The starting design is a 92-residue minibinder that lays two helices against a protein-tyrosine-phosphatase from Bacillota. All structures and outcomes here come from computation, and none has been measured in an experiment.

The target sequence: MIKVLFICHGNICRSPMSEFILRDMVAKRGIADQFEIASAATSREEIGNPVYPPAVRKLREHGIDPSGKRARQMTKQDYEYYDYLLAAEQYNIQNMLRIVGGDPEHKIHRLLDYSKHPRDIDDPWYSGDFETAYRDIVEGCEAFLESFK

The starting binder: DIEEIAEEIKELLKAIRRFLDNQDDDEDDEDIRELRKLIRELKYLYREFRKAIEDGKYDKAYKIYREFNKLLRKAFELIRERRKKRRKKKKR

Co-folded model of the target and the binder:
Amino acid sequence: MIKVLFICHGNICRSPMSEFILRDMVAKRGIADQFEIASAATSREEIGNPVYPPAVRKLREHGIDPSGKRARQMTKQDYEYYDYLLAAEQYNIQNMLRIVGGDPEHKIHRLLDYSKHPRDIDDPWYSGDFETAYRDIVEGCEAFLESFK
Amino acid sequence: DIEEIAEEIKELLKAIRRFLDNQDDDEDDEDIRELRKLIRELKYLYREFRKAIEDGKYDKAYKIYREFNKLLRKAFELIRERRKKRRKKKKR
Repeated sequence: MIKVLFICHGNICRSPMSEFILRDMVAKRGIADQFEIASAATSREEIGNPVYPPAVRKLREHGIDPSGKRARQMTKQDYEYYDYLLAAEQYNIQNMLRIVGGDPEHKIHRLLDYSKHPRDIDDPWYSGDFETAYRDIVEGCEAFLESFK
Repeated sequence: DIEEIAEEIKELLKAIRRFLDNQDDDEDDEDIRELRKLIRELKYLYREFRKAIEDGKYDKAYKIYREFNKLLRKAFELIRERRKKRRKKKKR
């Protein structure tokens, strides 16, 4: 069982998109029972809120339904429980390290660090560009899964 | 131009939200509660600003920008006052 926690600032755009996109990918590949997938925020700002409506619409265009997901803040216990803590951007990692106190087991990475072109996933909350965020997340999730081969 | 303004207010809003993220759990602190309230208002104005630009309503966008700047100044004043308070506590 591989336990994956996706992290972004608010847990309403990038990290729930990542959660549901990876969940869909492993289901389509017939390996869903090998993965436990979740997402959380570094910030308390959006706790209890659903996935941001434009992110929901983008996911639904691809046959993915994030209904039921509510934002939560990550905890120190998440570091112990999950095998991979995958950030949307470098600044998320700074906040994650503040929350969990360090990364001695080297569990914390940016999602796109697995890709051929390591980079941040731009925050679509500001830009409105959920298509680019979707494509970046797919790229990162595909590369992440490839890393197990 | 209007796109430069959009980028500037995006970065300033990000800075305020990042400042708040770096604060410990000071739930009873009045300046933090006011800052959270201002952030909610600033987020609303930012989305309305972007929508006005998208719709080509530049007069409306500039009116929103002026209101955004008013609230932005209030937010940075609260940040300055909190930093002064935190420095005094550390000296003891």

The binder gathers around two neighbouring aromatic residues of the target, Trp125 and Tyr126. From its first helix, Lys10 and Lys14 lie against Tyr126, and Leu13 touches both. From its second, Tyr46 touches both and Arg47 rests on Trp125.

The remaining contacts are largely polar. The binder's Arg17 and Lys43 form salt bridges with the target's Glu45, and Lys43 also reaches Glu46. Binder Arg18 pairs with target Glu89, while binder Asp21 hydrogen-bonds to target His9.

Each step makes an edit to the template, meaning the best design so far, and is compared with it.

Q: Imagine a binder that differs from the template only by tyrosine 46 to glutamine. How would its predicted affinity compare?

A: It would be far lower. Tyr46 lies against the target's Trp125 and Tyr126 and hydrogen-bonds to the backbone of Tyr126. With glutamine, the binder has no reliable modelled position. Glutamine can make hydrogen bonds, but probably cannot replace the whole tyrosine, a rigid ring with a hydroxyl at its tip.

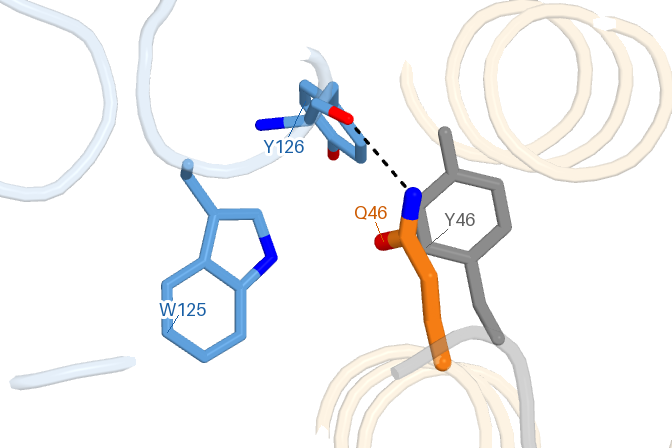
Tyrosine 46 to glutamine beside Trp125 and Tyr126, with the old side chain in gray, the new one in orange and target residues in blue. The close-ups each come from a single predicted structure, whose polar contacts are dashed; the text counts only contacts that most of the models share.

Q: What is the predicted consequence of aspartate 25 to serine?

A: Binding is essentially unaltered. Asp25, in a binder loop, only grazes the target's Arg44, and serine settles against the same residue. The negative charge apparently contributes little here. The template stays as it is.

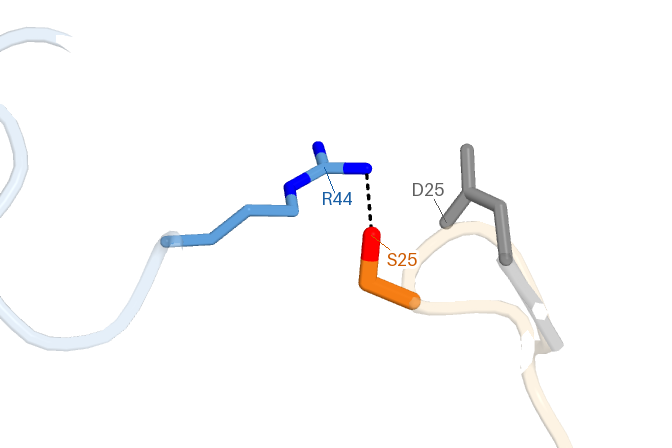
Aspartate 25 to serine near the target's Arg44.

Q: After leucine 13 to tryptophan, is the binder expected to hold the target more or less avidly?

A: Much less avidly. Leu13 gives the first helix a compact hydrophobic contact with the target's Trp125 and Tyr126, whereas the tryptophan variant cannot be placed with confidence. Tryptophan is hydrophobic too, so its size and shape are the likely trouble.

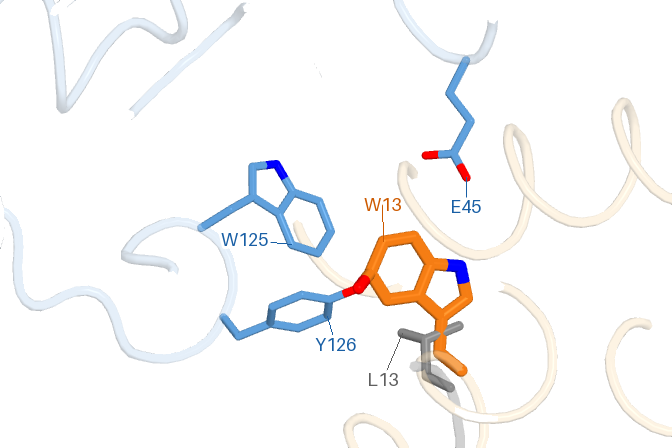
Leucine 13 to tryptophan, with the target's Glu45, Trp125 and Tyr126.

Q: Which way does predicted binding move with isoleucine 39 to tyrosine?

A: Sharply downward. Ile39, on the second helix, just brushes the target's Glu45, and tyrosine adds only glancing contact with His9 and Tyr126. Binder Asp21 gains a hold on target Tyr91, but Leu13 loses the target's Trp125, and Arg17 loses its bonds to Glu45 and Tyr126. The larger ring seems to disturb neighbours that matter more than it does.

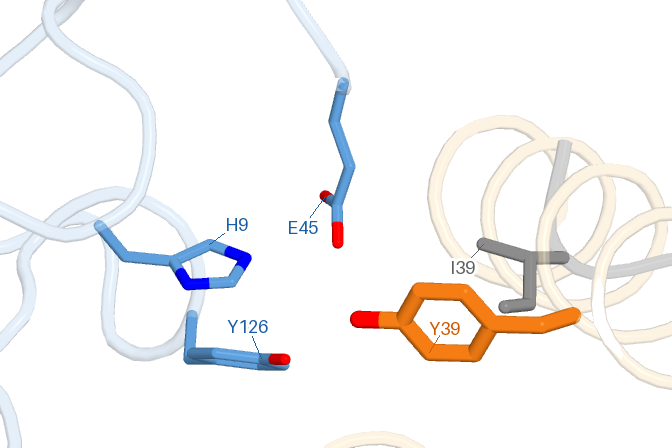
Isoleucine 39 to tyrosine near the target's His9, Glu45 and Tyr126.

Q: Suppose the only edit is tyrosine 46 to phenylalanine. How would the computed affinity compare?

A: It would be far lower, and the variant finds no dependable pose. Phenylalanine keeps the ring that meets the target's Trp125 and Tyr126 but lacks the hydroxyl. That points to the hydrogen bond with the Tyr126 backbone as an important part of this contact.

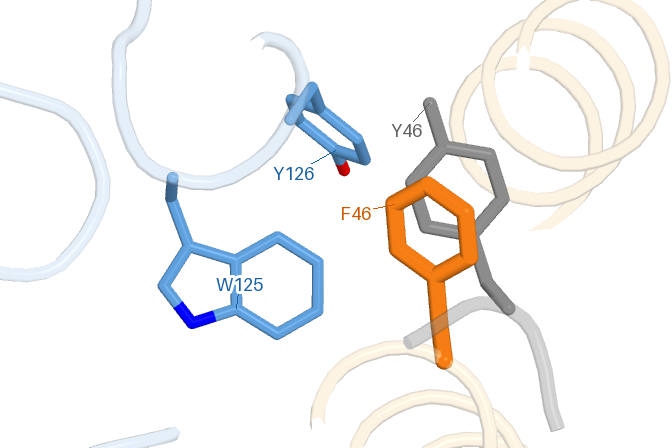
Tyrosine 46 to phenylalanine beside the target's Trp125 and Tyr126.

Q: How would you summarise the modelled effect of leucine 13 to asparagine?

A: Binding is greatly reduced. Leucine's contact with the target's Trp125 and Tyr126 gives way to a complex with no clear arrangement. Asparagine is close to leucine in size, but its polar amide is probably a poor partner for these aromatic surfaces.

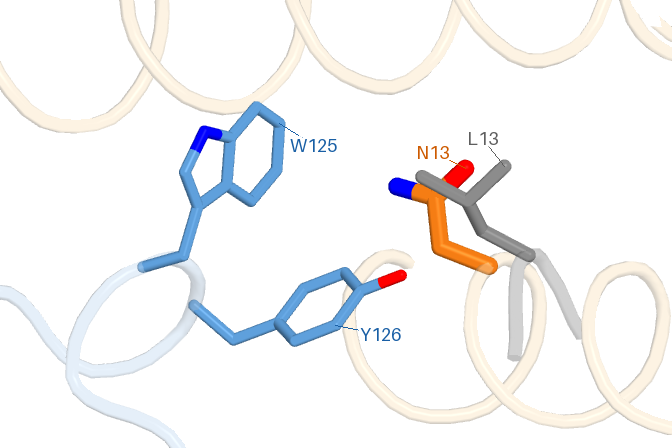
Leucine 13 to asparagine beside the target's Trp125 and Tyr126.

Q: With aspartate 21 to tyrosine, is the predicted grip tighter or looser?

A: Far looser. Asp21, on the first helix, hydrogen-bonds to the target's His9, and with tyrosine the binder's placement becomes uncertain. A bulky, uncharged ring may fit badly where a small carboxylate sat.

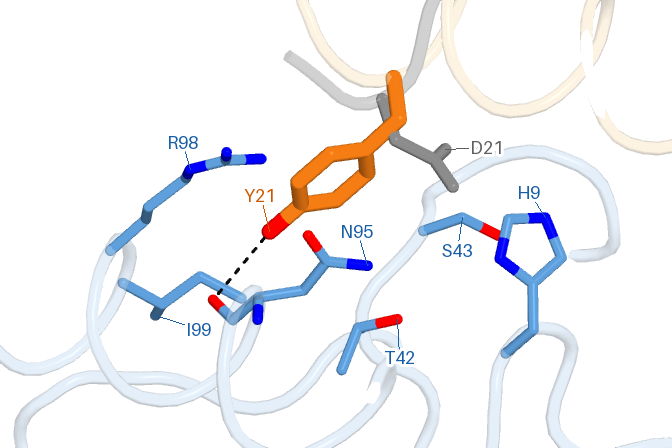
Aspartate 21 to tyrosine among the target's His9, Thr42, Ser43, Asn95, Arg98 and Ile99.

Q: In which direction does arginine 17 to asparagine take computed binding?

A: A long way down. Arg17 forms a salt bridge with the target's Glu45 and a hydrogen bond with Tyr126. Asparagine, short and neutral, keeps only the hydrogen bond. The binder's Leu13, Asp21 and Lys43 also lose their links to target Trp125, His9 and Glu46, respectively, although binder Glu27 gains a salt bridge to target Arg44. Arginine appears to steady the interface well beyond its own contacts.

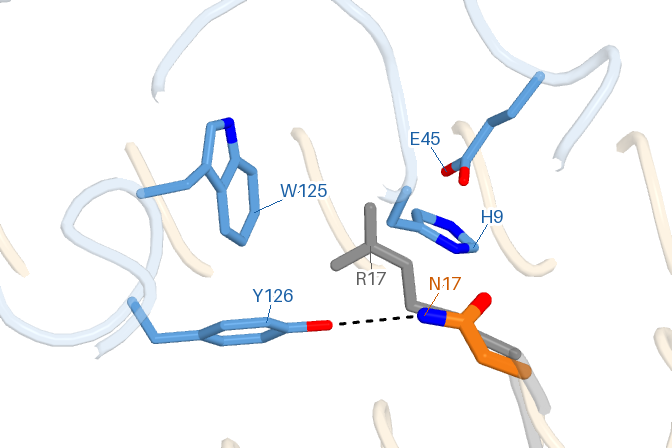
Arginine 17 to asparagine, with the target's His9, Glu45, Trp125 and Tyr126.

Q: Picture the template with leucine 13 to lysine. Where would its predicted affinity stand?

A: Far below the template's. Leucine nestles against the target's Trp125 and Tyr126, but the lysine variant yields no trustworthy pose, perhaps because a charge is costly in so sheltered a spot. With larger, polar and charged replacements all faring badly, this position seems to need a hydrophobic side chain of modest size.

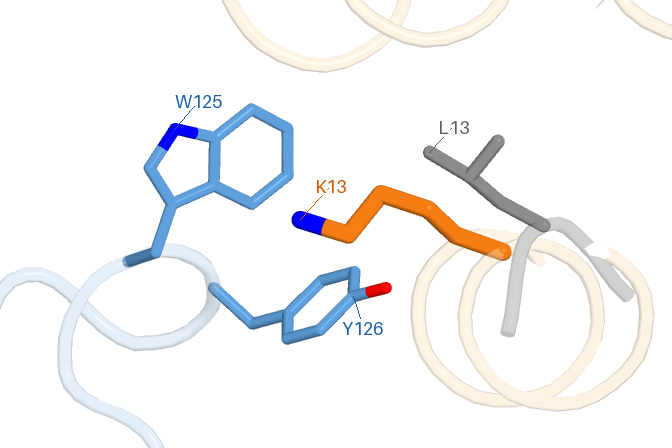
Leucine 13 to lysine, laid onto the earlier design's pose beside the target's Trp125 and Tyr126.

Q: What does lysine 10 to alanine do to modelled binding?

A: It leaves it about the same. Alanine still touches the target's Tyr126, as lysine did, and binder Asp25 comes to rest on target Arg44. The part of the side chain nearest the helix evidently suffices. The template keeps its lysine.

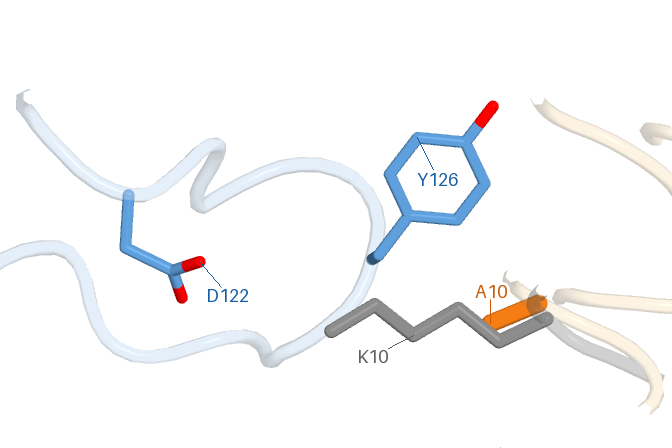
Lysine 10 to alanine near the target's Asp122 and Tyr126.

Q: After lysine 10 to histidine, should we expect more or less avid binding?

A: Much less avid, by the prediction. Lysine lies along the target's Tyr126, while histidine leaves the binder without a well-defined position. Since alanine is tolerated, losing the charge is an unlikely cause. A stiff ring close to the helix may fit where neither a methyl group nor a flexible chain has trouble only by forcing its surroundings to move.

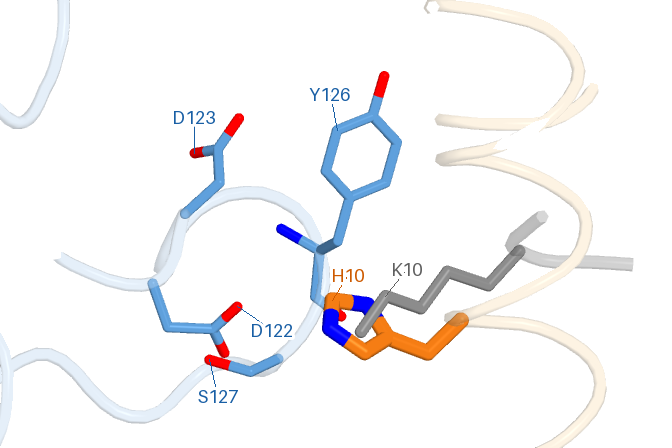
Lysine 10 to histidine, with the target's Asp122, Asp123, Tyr126 and Ser127.

Q: Which way does predicted binding go with glutamine 23 to asparagine?

A: Upward. Neither residue makes lasting contact with the target, so local contacts do not explain the gain. Elsewhere, binder Asp21 gains a hydrogen bond to target Tyr91, and binder Glu27 a salt bridge to target Arg44. Position 23 lies at the end of the first helix, where asparagine may change how the chain turns into the loop. Asn23 joins the template.

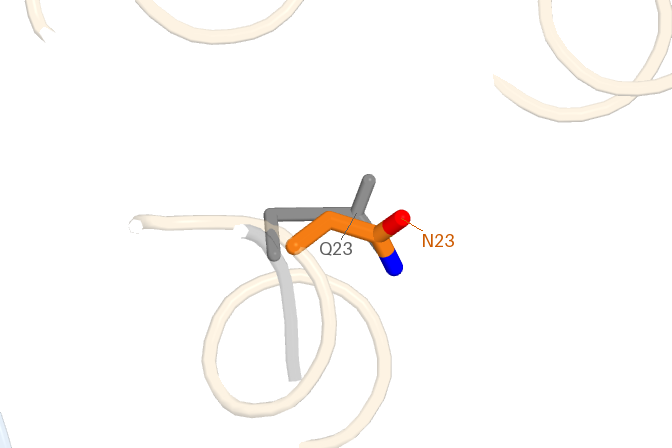
Glutamine 23 to asparagine, with no target residue close enough to be drawn.

Q: Imagine the template altered only by arginine 17 to lysine. How would its computed affinity compare?

A: It would be lower. Lysine keeps both the salt bridge to the target's Glu45 and the hydrogen bond to Tyr126. It also lies against Glu45, and the binder's Asp24 gains a backbone hydrogen bond to target Arg44, so the contacts do not account for the drop. Arginine's broad, flat tip may simply span its partners better than lysine or asparagine can.

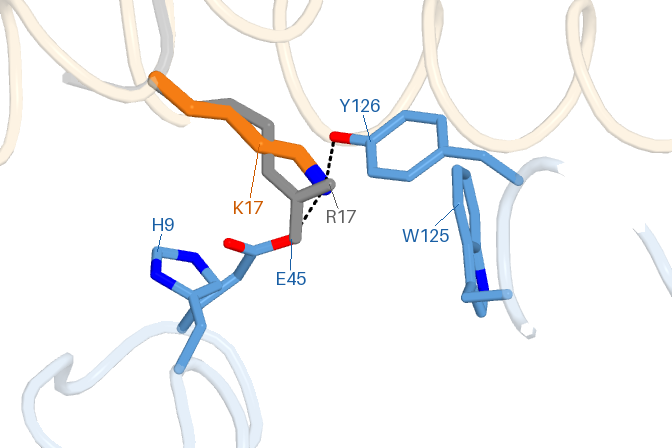
Arginine 17 to lysine, with the target's His9, Glu45, Trp125 and Tyr126.

Q: What is the predicted consequence of aspartate 21 to glutamate?

A: Binding is enhanced. In the current template, Asp21 hydrogen-bonds to the target's Tyr91 and Asn95 but sits near the like charge of Glu45. Glutamate, one carbon longer, hydrogen-bonds to Thr42 and Asn95, lies against Ser43 and makes a backbone hydrogen bond with Arg98. The extra reach seems to relieve the repulsion without the bulk of tyrosine.

Nearby, binder Arg18 regains its salt bridge to target Glu89 and binder Asp24 bonds through its backbone to target Arg44, while binder Asn22 lets go of target Arg98. Glu21 is carried forward alongside Asn23.

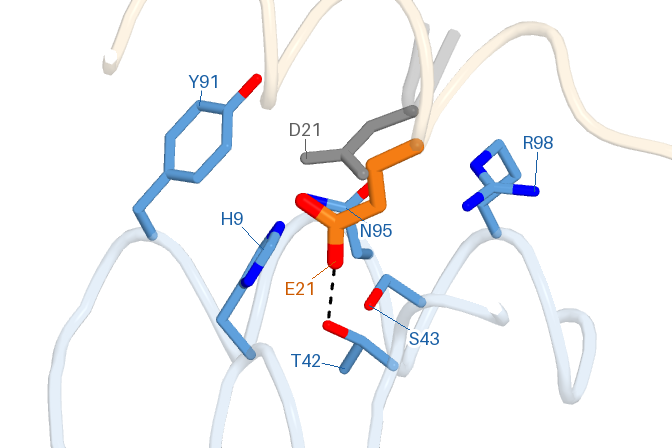
Aspartate 21 to glutamate among the target's His9, Thr42, Ser43, Tyr91, Asn95 and Arg98.

Q: On this template, does tyrosine 46 to phenylalanine make modelled binding more or less avid?

A: Less avid, though the loss is smaller than before. This time the binder keeps its place, with phenylalanine against the target's Trp125 and Tyr126. What disappears is the hydrogen bond to the Tyr126 backbone, which strengthens the case that the hydroxyl matters.

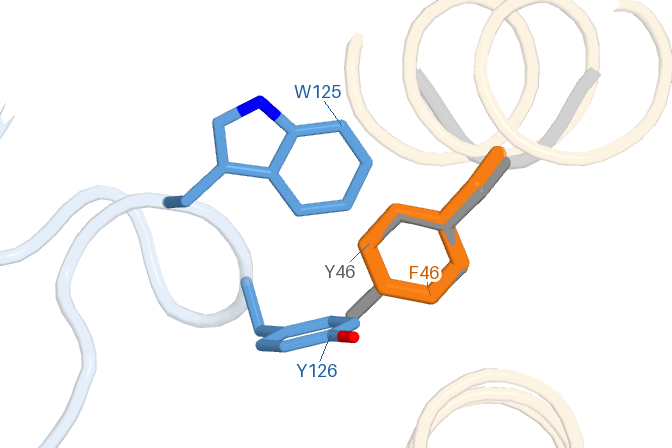
Tyrosine 46 to phenylalanine in the updated template, beside the target's Trp125 and Tyr126.

Q: Where does computed binding head with arginine 50 to histidine?

A: It stays about level. Arg50, on the second helix, only skims the target's Tyr126, and histidine makes no persistent contact. Binder Asn22 recovers its hydrogen bond to target Arg98, to no evident benefit. The position looks peripheral, and the edit is not kept.

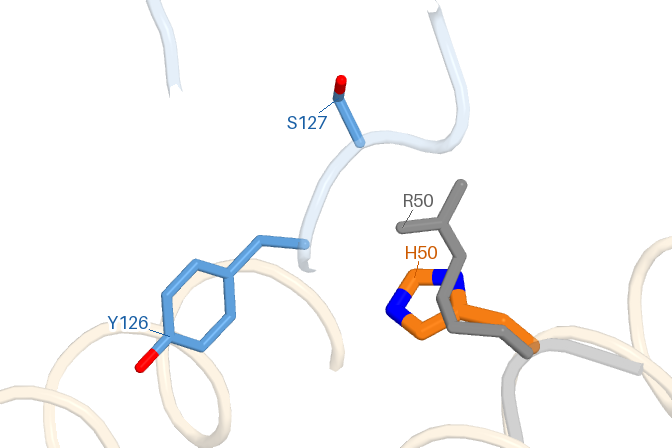
Arginine 50 to histidine near the target's Tyr126 and Ser127.

Q: Suppose the binder differs only by lysine 14 to phenylalanine. How would its predicted affinity compare?

A: It would be far lower. Lys14 lies against the target's Tyr126, and with phenylalanine no convincing pose emerges. Aromatic rings often pair well, but here a rigid ring probably cannot follow the surface as a flexible chain does. Losing the charge could also contribute.

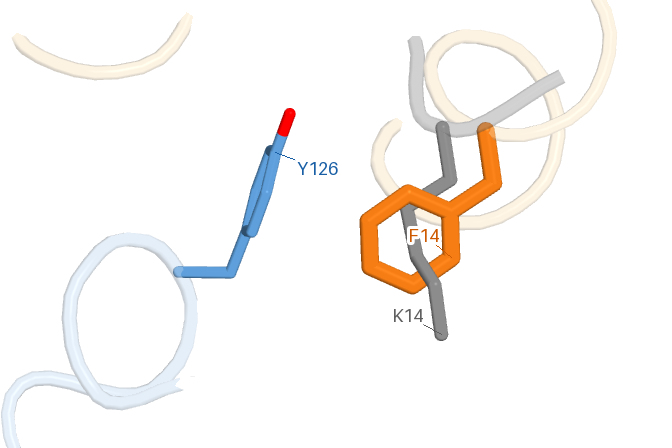
Lysine 14 to phenylalanine beside the target's Tyr126.

Q: How would you sum up the modelled effect of arginine 47 to glutamine?

A: Binding is enhanced. Arg47 rests on the target's Trp125, and glutamine keeps that contact while adding a hydrogen bond to the Trp125 backbone. The shorter side chain seems to put its amide at a suitable distance, and the design improves even though binder Glu21 loses its hydrogen bond to target Asn95. Gln47 joins the template.

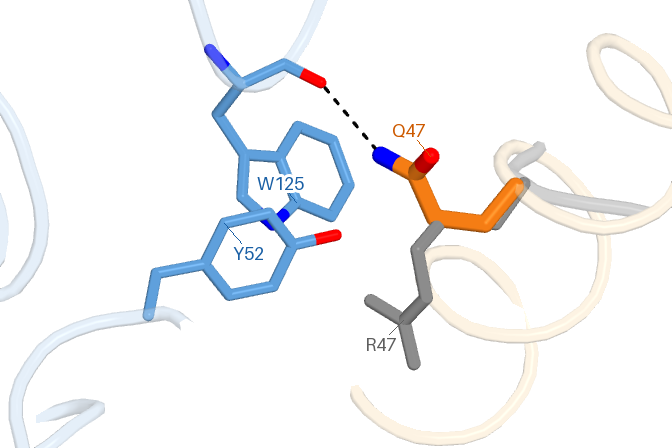
Arginine 47 to glutamine, with the target's Tyr52 and Trp125.

The best design overall carries glutamine 23 to asparagine, aspartate 21 to glutamate and arginine 47 to glutamine. It is predicted to bind far better than the start, with a confidently modelled interface.

The final sequence: DIEEIAEEIKELLKAIRRFLENNDDDEDDEDIRELRKLIRELKYLYQEFRKAIEDGKYDKAYKIYREFNKLLRKAFELIRERRKKRRKKKKR

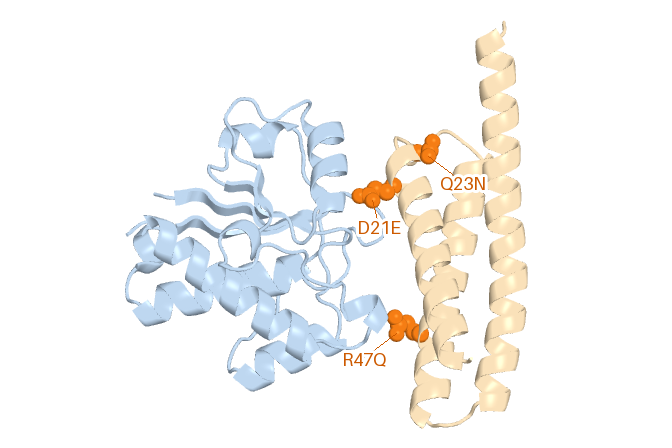
The whole final complex, with the target in pale blue, the binder in pale orange and the side chains that differ from the start as orange spheres.

The predictions favor a binder that fits closely around the target's Trp125 and Tyr126. That calls for leucine at binder position 13, tyrosine with its hydroxyl at 46, and glutamine at 47, with the last two bonding to the target's backbone. Beside Tyr126, lysine suits position 14, and either lysine or alanine serves at 10.

Around this core, they favor arginine at binder position 17, linking the target's Glu45 and Tyr126, and glutamate at 21, which in the final design reaches His9, Thr42, Ser43, Asn95 and Arg98. Asparagine at 23 helps, apparently indirectly. The binder's Arg18 and Lys43 supply salt bridges to the target's Glu89 and its Glu45 and Glu46 pair, though neither is tested by an edit. Positions 25 and 50 tolerate the changes tried.

The things to avoid are a polar or charged residue at binder position 13, a shorter side chain at 17, and loss of the hydroxyl at 46. Added rings also deserve caution: those tried at 10, 13, 14, 21 and 39 all sharply weaken predicted binding.